# A nanobody against an ArsR family transcriptional regulator

The target was an ArsR family transcriptional regulator from the Terrabacteria group: MNEKELTSSFKALSCETRRKIIYLLKSKCLCAGDIAKHFELTGATISHHLKVLAEGNLITSKKVGLEIYYSLNIEKYNVLSRWFQFLNDIENFKEKGIK

The starting binder was a 122-residue nanobody: QVQLQESGGGLVQAGGSLRLSCAASGNISSIIATGWYRQAPGKEREFVASISSGGHTSYADSVKGRFTISRDNAKNTVYLQMNSLKPEDTAVYYCAVLLQSDMFSDDDFTYWGQGTQVTVSS

Predicted structure:
């Protein structure tokens, strides 16, 4: 796992608004206009958040007509989950001598 | 799968109006956007308008203010209301849908209707 990629993913996740965008995209594909309806924020601000999410590889996009549609990049979340599990897994490779 | 049925085309005088319909059947819950495209003889197919499942609409500059896209969820039908028609609007009009599965496809839309002719005379 590349440290630069990891940093970008954590940067993207560090913002409450971006996490709420992720929640909106659970099992859905939405365009920026649909996403913006759920926030009292400008279209430019929403576009910035989507850019940061894309840079973190947390969402994927497809341009259709004049609109860009977004969905979660599910594989990235699996990678991050495995990374947290790696940190949490502590194996004792030494035989314990108990006295 | 999704099937699309277009209707509402025809011959109309300049300044007139038409309403196109695109009725969808099949697995319509997977539709995330519906679009209208048009193709005049000897020209490439061009984008006209789209509506997302969330209701967000988008229009080509050449039709803004004259055309309105809308959706009737009860009938699973998307409409294109075309007002103030011009001879330049003469084309075969196609509806198309984007499915959730298409987010990883190279094509803009996966399913297209057969087309309906719109002819605007002077």
């Amino acid at each position: 796992m590349n440290e630069k990629e990891l940093t970008s993913s954590f940067k993207a996740l560090s913002c409450e608004t971006r996490r709420k965008i992720i929640y909106l995209l659970k099992s859905k594909c939405l365009c920026a206009g649909d996403i913006a309806k759920h926030f009292e924020l400008t279209g430019a601000t929403i576009s910035h958040h989507l850019k940061v999410l894309a840079e973190g590889n947390l969402i994927t996009s497809k341009k259709v007509g004049l609109e860009i549609y977004y969905s979660l990049n599910i594989e990235k979340y699996n990678v991050l989950s495995r990374w947290f599990q790696f940190l949490n897994d502590i194996e004792n490779f030494k035989e314990k001598g108990i006295k | 799968q999704v099937q699309l049925q277009e209707s509402g085309g025809g011959l109309v005088q300049a300044g007139g109006s038409l309403r196109l319909s695109c009725a969808a059947s099949g697995n319509i819950s997977s539709i995330i956007a519906t679009g209208w495209y048009r193709q005049a003889p000897g020209k490439e197919r061009e984008f006209v308008a789209s509506i997302s499942s969330g209701g967000h609409t988008s229009y080509a500059d050449s039709v803004k203010g004259r055309f309105t896209i809308s959706r009737d969820n009860a009938k699973n039908t998307v409409y294109l209301q075309m007002n103030s028609l011009k001879p330049e609007d003469t084309a075969v009009y196609y509806c198309a849908v984007l499915l959730q599965s298409d987010m990883f496809s190279d094509d803009d839309f996966t399913y297209w209707g057969q087309g309906t002719q719109v002819t605007v005379s002077s």

The site centred on two target strands, Thr60 to Val64 and Glu67 to Leu72, joined by a turn at Gly65 and Leu66. Beside them lay a loop from Ser27 to Cys31 and a helix bearing Gly33, Asp34 and Lys37. The nanobody's CDR1 sat against Cys29 and Tyr69, CDR2 faced the helix and Glu67, CDR3 ran along the strand carrying Lys62, and framework Phe47 covered the turn. Nanobody numbering is sequential along the chain.

All structures here were predicted, and every effect on binding was judged from a computer model of the interface, not measured. Each candidate was made from the best design up to that point, the parent sequence, and compared with it.

## The strands and the neighbouring helix

The first candidate changed CDR3 Asp108 to Lys, for a large predicted loss. The aspartate had only grazed the target's Lys62, Lys63 and Val64, yet with lysine the model could not place the nanobody reliably. A positive charge beside two target lysines may have been repelled where a negative one had been welcome.

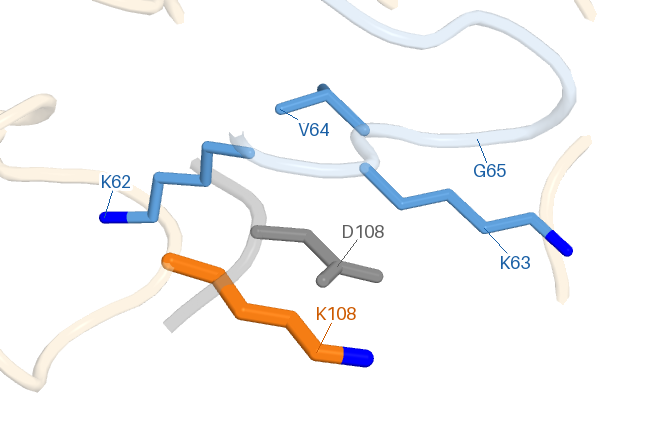
Asp108 to Lys near target Lys62, Lys63, Val64 and Gly65, with the old side chain gray, the new one orange and target residues blue. Dashes in these pictures mark polar contacts in a single prediction; some don't hold up in repeat predictions, and the text doesn't count them.

Mutating CDR2 Gly54 to Asn was also predicted to weaken binding sharply. The glycine backbone had hydrogen-bonded to Lys37 on the target helix, and the mutant had no dependable binding mode. Glycine permits close approaches and backbone angles that are difficult for other residues, and this loop may have needed that freedom.

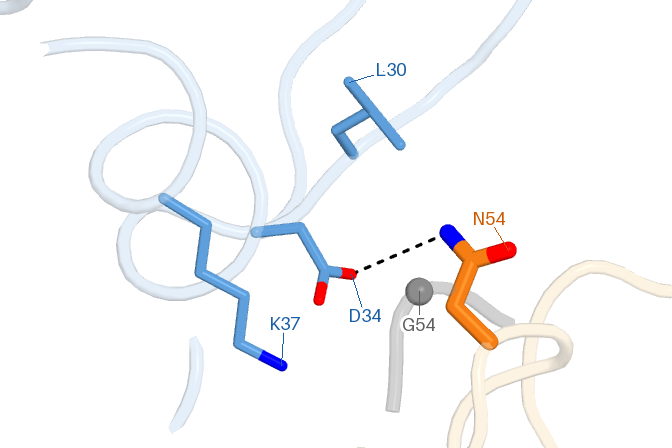
Gly54 to Asn, with target Leu30, Asp34 and Lys37.

With CDR3 Leu98 changed to Gln, the modelled interaction got weaker. Leucine had rested against the target's Lys62, Val64 and Tyr69, which together offer a largely nonpolar surface. The mutant's placement was uncertain, but an amide there would plausibly have given up water without finding good hydrogen-bond partners.

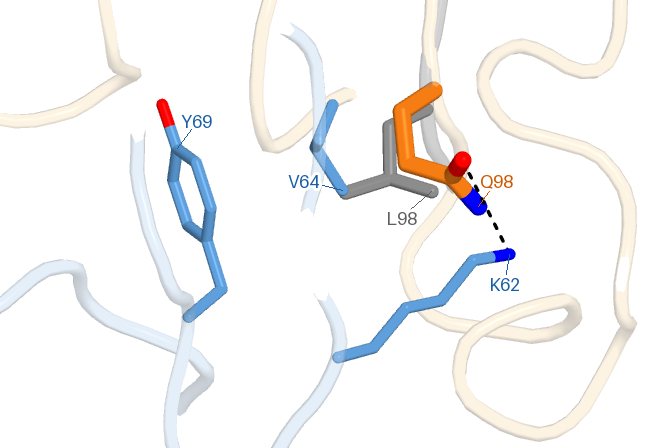
Leu98 to Gln, with target Lys62, Val64 and Tyr69.

Changing CDR2 Ser50 to Asp gave a predicted loss as well. Serine had made only glancing contact with the target's Glu67, and the mutant yielded no trustworthy complex. Aspartate added some bulk and brought a negative charge near that glutamate, either of which could have been unwelcome. The starting design remained the parent sequence.

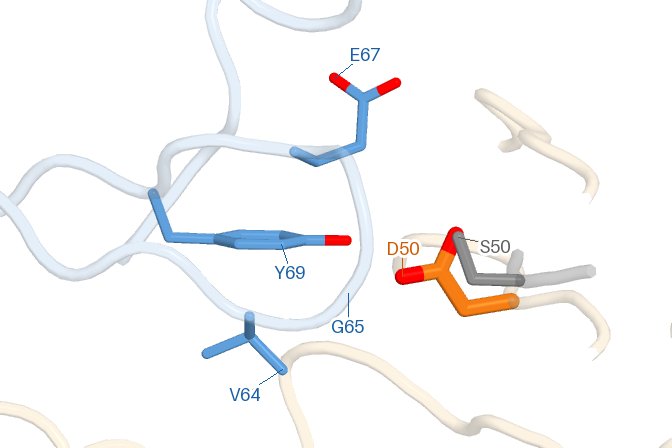
Ser50 to Asp, with target Val64, Gly65, Glu67 and Tyr69.

## The surface around Cys29 and Tyr69

The next candidate combined Ile32 to Val in CDR1 with Met103 to Phe in CDR3, and it produced a large predicted gain. Val32 kept the isoleucine's contact with the target's Cys29 and also reached Tyr69. Phe103 filled the methionine's place against target Cys29, Ser61, Lys62, Tyr69 and Tyr70, extended to Ser71, and added a backbone hydrogen bond to Lys62.

Nearby, the binder's Gln100 picked up target Lys28 and a hydrogen bond to the Ser27 backbone. Binder Ser58 lost its hydrogen bond to Glu67, and Leu98 no longer touched Tyr69. A rigid aromatic ring may have fitted this broad patch better than flexible methionine, but neither mutation was tested alone, so the credit belonged to the pair. Both entered the parent sequence.

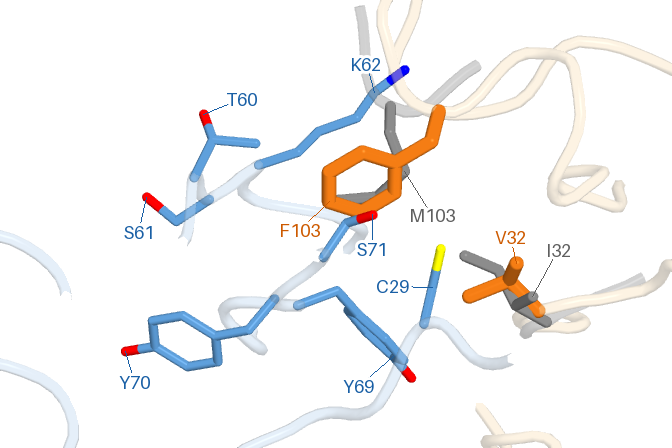
Met103 to Phe and Ile32 to Val, with target Cys29, Thr60, Ser61, Lys62, Tyr69, Tyr70 and Ser71.

## CDR2 at the helix, CDR3 at Thr60

Pairing CDR2 Ser52 to Arg with CDR3 Phe104 to Tyr made the modelled interaction much weaker. Ser52 had hydrogen-bonded to the target's Asp34 while lying against Tyr69, and Phe104 had leaned on Thr60. The double mutant could not be docked with any certainty. Arginine might seem a natural partner for Asp34, but it is far longer than serine and may not have fitted. This candidate alone could not separate the two mutations.

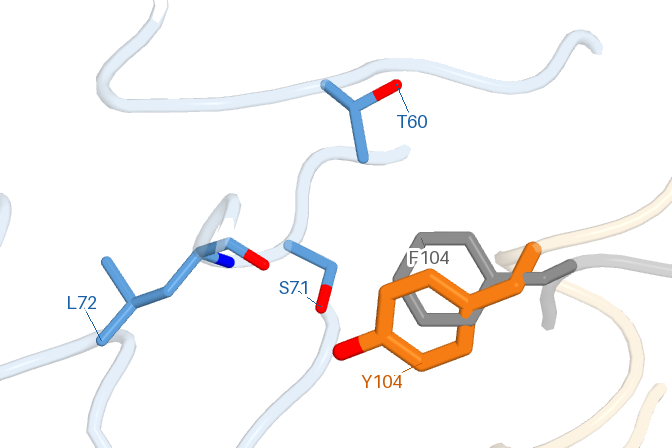
Phe104 to Tyr near target Thr60, Ser71 and Leu72, with the variant superimposed on the parent's pose.

Replacing CDR2 His56 with Asn was predicted to weaken binding. In the parent sequence, histidine lay against the target's Cys31, Gly33 and Glu67, hydrogen-bonded to Glu67, and made a backbone hydrogen bond to Asp34. Asparagine retained only the Cys31 contact. It can mimic some of histidine's hydrogen bonding, but apparently lacked the reach and surface to span the helix and the strand.

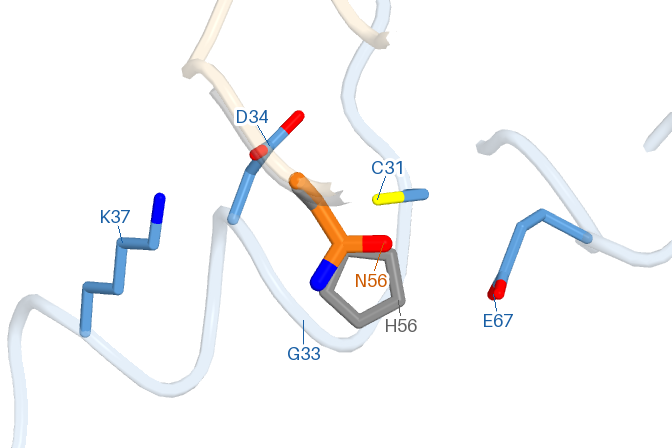
His56 to Asn, with target Cys31, Gly33, Asp34, Lys37 and Glu67.

Ser52 to Trp, made on its own, brought a large predicted loss. The small hydroxyl that had bonded to the target's Asp34 beside Tyr69 gave way to a bulky indole, and the model again found no convincing arrangement. Taken with the arginine candidate, this suggested that position 52 had little room to spare.

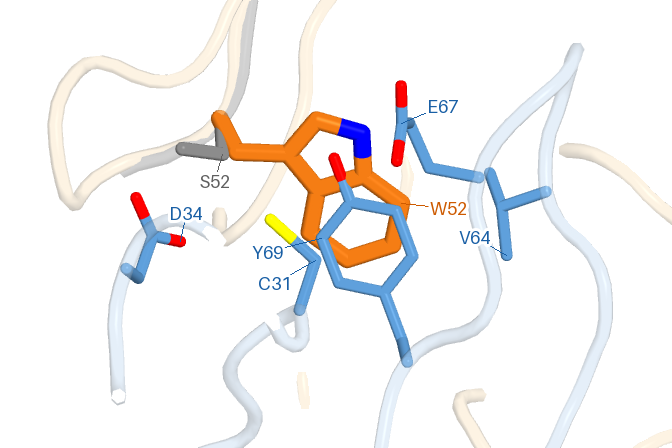
Ser52 to Trp near target Cys31, Asp34, Val64, Glu67 and Tyr69, with the variant superimposed on the parent's pose.

## The loop at Lys28

When CDR3 Gln100 became Asp, the modelled interaction got weaker. Glutamine had lain along the target's Lys28 and Cys29 and hydrogen-bonded to the backbone of Ser27. Aspartate still touched Lys28, but bonded to the Cys29 backbone instead and no longer nestled against that residue. No salt bridge to Lys28 appeared in compensation.

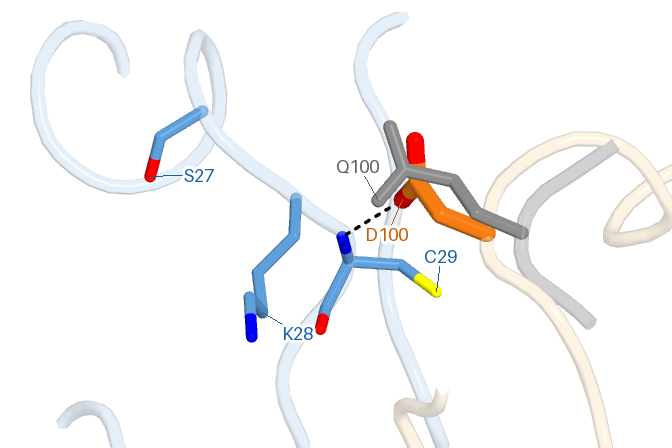
Gln100 to Asp, with target Ser27, Lys28 and Cys29.

Gln100 to Glu likewise gave a predicted loss. Glutamate, the same length as glutamine, stayed against the target's Lys28 and Cys29 and hydrogen-bonded to both their backbones, though the Ser27 bond was gone. Shortness alone therefore seemed an unlikely explanation for the aspartate result. A carboxylate cannot donate a hydrogen bond to a backbone carbonyl and is costly to strip of water, which might account for both outcomes.

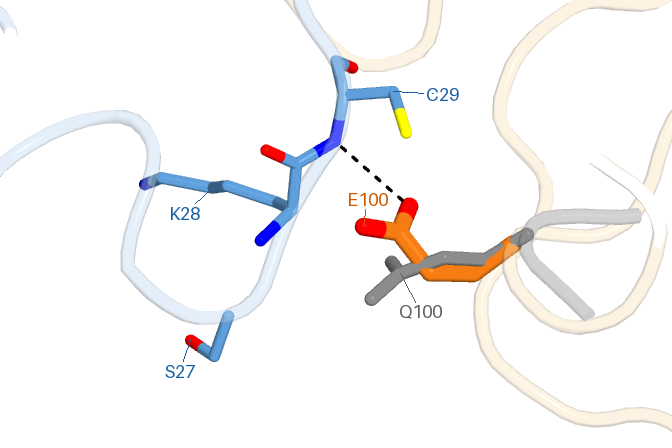
Gln100 to Glu, with target Ser27, Lys28 and Cys29.

## Along the strands, from Val64 to the adjoining loop

A candidate carrying Phe104 to Tyr and Phe109 to Met, both in CDR3, left predicted binding about the same. Tyr104 stayed on the target's Thr60 and added hydrogen bonds to Ser71 and the Leu72 backbone, while Met109 met Val64 as phenylalanine had. The binder's Ser58 regained its bond to Glu67 and Phe103 reached Thr60, but Leu98 came away from Val64.

The mutations might have been individually neutral or might have offset each other, and neither was kept. Since Tyr104 was tolerated here, Arg52 became the likelier cause of the earlier double mutant's predicted loss.

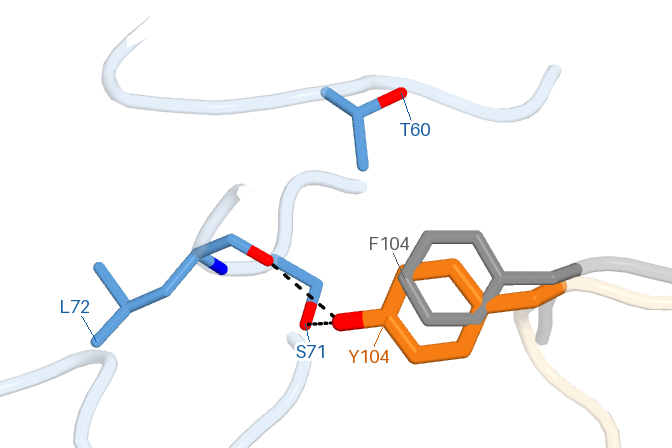
Phe104 to Tyr, with target Thr60, Ser71 and Leu72.

Changing CDR1 Ala33 to Val was predicted to strengthen binding. Alanine had touched only the target's Tyr69, whereas valine reached both Tyr69 and Val64. The binder's Leu98 lost its own contact with Val64 at the same time. The extra methyl groups probably filled the space across these nonpolar side chains more snugly, and Val33 joined the parent sequence.

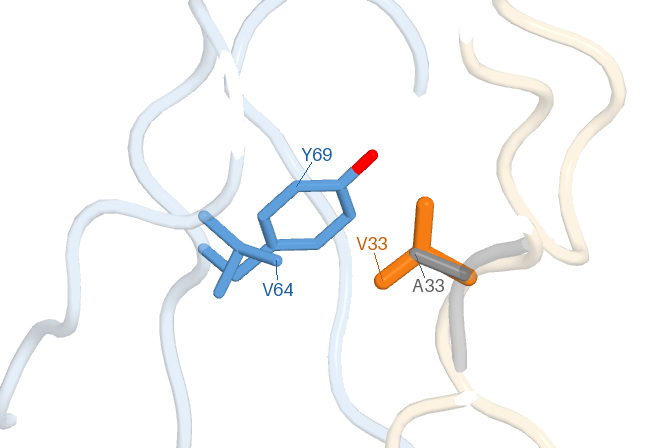
Ala33 to Val, with target Val64 and Tyr69.

Gln100 to Lys made no appreciable difference to the modelled interaction. Lysine lay along the target's Ser27, Lys28 and Cys29 without glutamine's hydrogen bond to the Ser27 backbone. That bond thus appeared dispensable, and the predicted losses with the two acids looked more like a penalty for negative charge, despite the target lysine next door. Glutamine was retained.

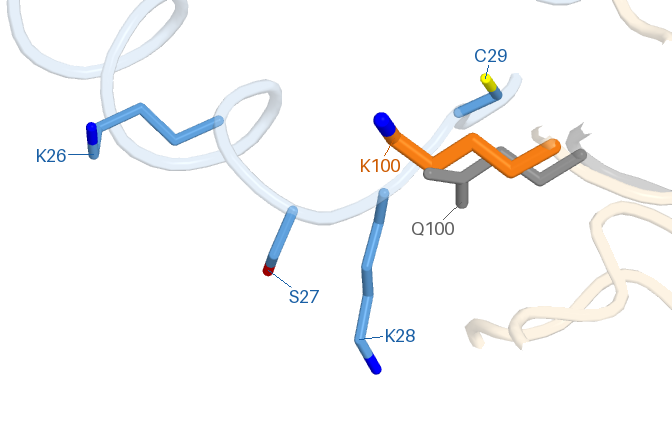
Gln100 to Lys, with target Lys26, Ser27, Lys28 and Cys29.

CDR3 Phe109 to Tyr gave a predicted gain. Both rings sat against the target's Val64, and the new hydroxyl found no hydrogen-bond partner on the target. The only other change was the loss of a backbone hydrogen bond from binder Asp102 to Lys62, so the contacts did not explain the improvement. Tyr109 was carried into the parent sequence.

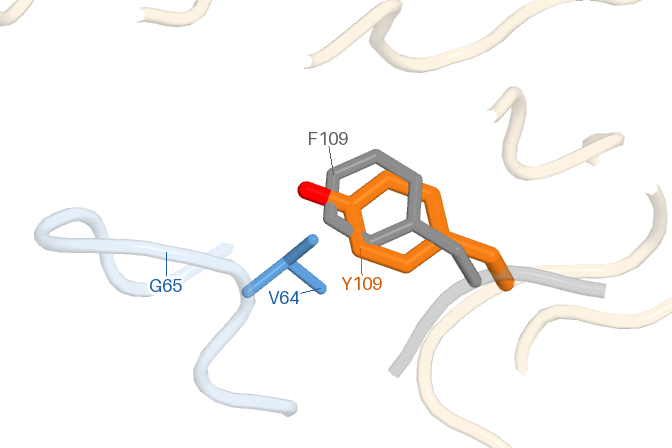
Phe109 to Tyr, with target Val64 and Gly65.

## Either side of the turn: Glu67 and Lys62

With His56 to Lys in CDR2 and Tyr109 to Met in CDR3, the modelled interaction got much weaker. Lys56 formed a salt bridge with the target's Glu67, stayed against Cys31 and kept the backbone bond to Asp34, but it lost Gly33. Met109 still touched Val64.

Methionine had been tolerated in an earlier pair, although here it displaced the more favorable tyrosine, so both mutations may have contributed. The salt bridge was evidently not enough to make up for removing the two rings.

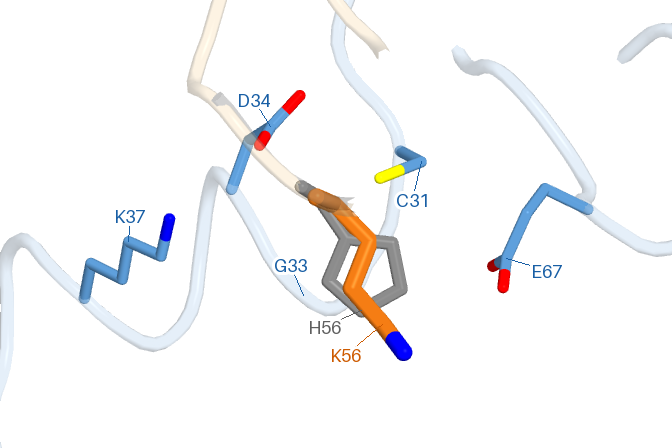
His56 to Lys, with target Cys31, Gly33, Asp34, Lys37 and Glu67.

Mutating CDR2 Ser58 to Gln caused a large predicted loss. Serine had simply rested against the target's Glu67. Glutamine kept that contact and added a hydrogen bond, while the binder's His56 lost its own bond to the same glutamate. The longer side chain may have competed with histidine for Glu67, trading a well-placed interaction for a poorer one.

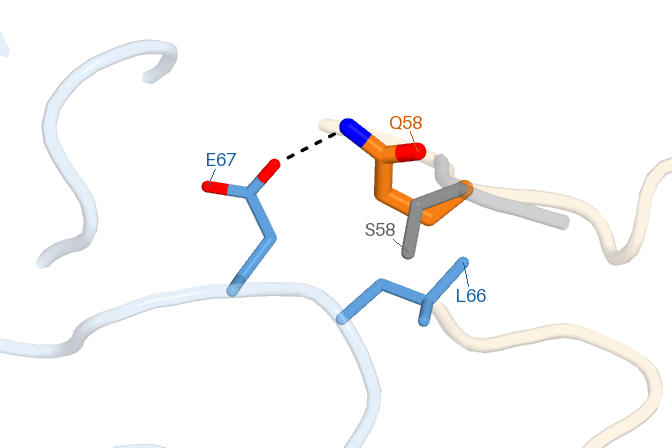
Ser58 to Gln, with target Leu66 and Glu67.

The CDR3 combination of Phe103 to Asn and Asp108 to Gln was predicted to weaken binding. Phenylalanine had covered target residues from Cys29 across to Ser71, whereas asparagine held no persistent contact. Gln108 brushed only Lys62, where aspartate had also skimmed Lys63 and Val64.

Elsewhere in the binder, Gln100 left Cys29 and Ser105 lost its backbone bond to Lys62, though Ser58 bonded to Glu67 and Phe104 reached Ser71. Losing the central ring was the more obvious explanation, but removing a negative charge near the target lysines could also have mattered.

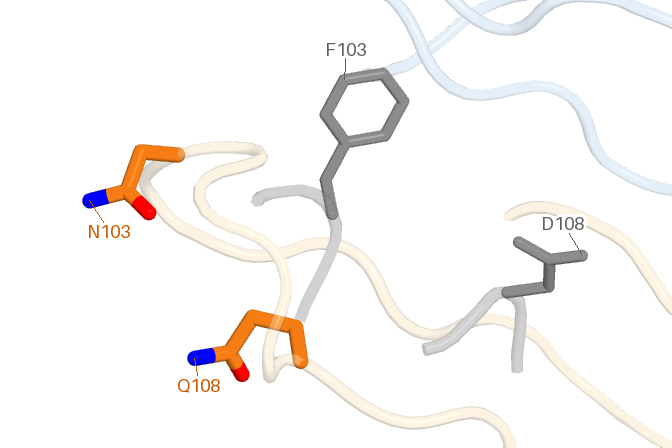
Phe103 to Asn and Asp108 to Gln, with the old binder superimposed on the new pose and no target residue close enough to draw.

CDR2 Ser50 to Val was predicted to weaken binding greatly. In this parent sequence the serine only just met the target's Tyr69, yet valine left the nanobody without a well-defined position. That slight contact did not explain the result. Since both an acid and a nonpolar residue had fared poorly, serine's small size or its hydroxyl may have helped support the local structure.

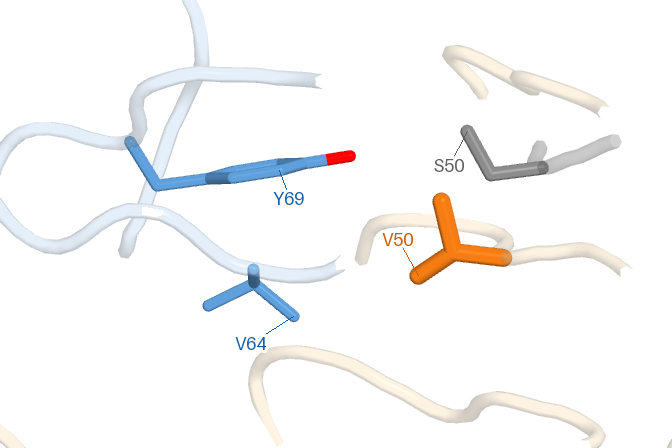
Ser50 to Val, with target Val64 and Tyr69.

## The resulting complex

The best design overall carried Ile32 to Val, Ala33 to Val, Met103 to Phe and Phe109 to Tyr. It showed a large predicted gain over the starting nanobody, and its interface was modelled with confidence.

Its sequence was: QVQLQESGGGLVQAGGSLRLSCAASGNISSIVVTGWYRQAPGKEREFVASISSGGHTSYADSVKGRFTISRDNAKNTVYLQMNSLKPEDTAVYYCAVLLQSDFFSDDDYTYWGQGTQVTVSS

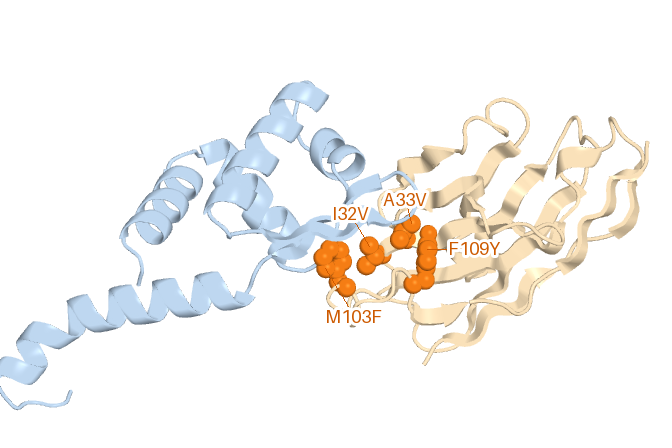
The whole final complex, with the target pale blue, the binder pale orange and side chains that differ from the start shown as orange spheres.

## What this target wants from a binder

The predictions favored close nonpolar coverage of the target's Cys29, Val64 and Tyr69. The binder supplied this with valines at 32 and 33, a phenylalanine at 103 that spanned both strands, and tyrosine at 109, although Val32 and Phe103 were only ever introduced together. Phe47 covered the turn, Phe104 met Thr60, and the backbones of Phe103, Ser105 and Asp107 hydrogen-bonded to Lys62.

In CDR2 they favored small residues around a histidine: Ser50, Ser52 at target Asp34, Gly54 at Lys37 and Ser58 at Glu67, with His56 bridging helix and strand. In CDR3, position 100 accepted glutamine or lysine, leucine was preferred to glutamine at 98, and aspartate was the safest choice at 108.

The changes to avoid, by these predictions, were larger side chains at binder positions 50, 52, 54 and 58, acids at 100, lysine at 108, and probably any loss of the rings at 56 and 103. An added hydrogen bond or salt bridge was a poor guide by itself, as the predicted gains came mainly with modest changes to side chains resting on the target's nonpolar surface.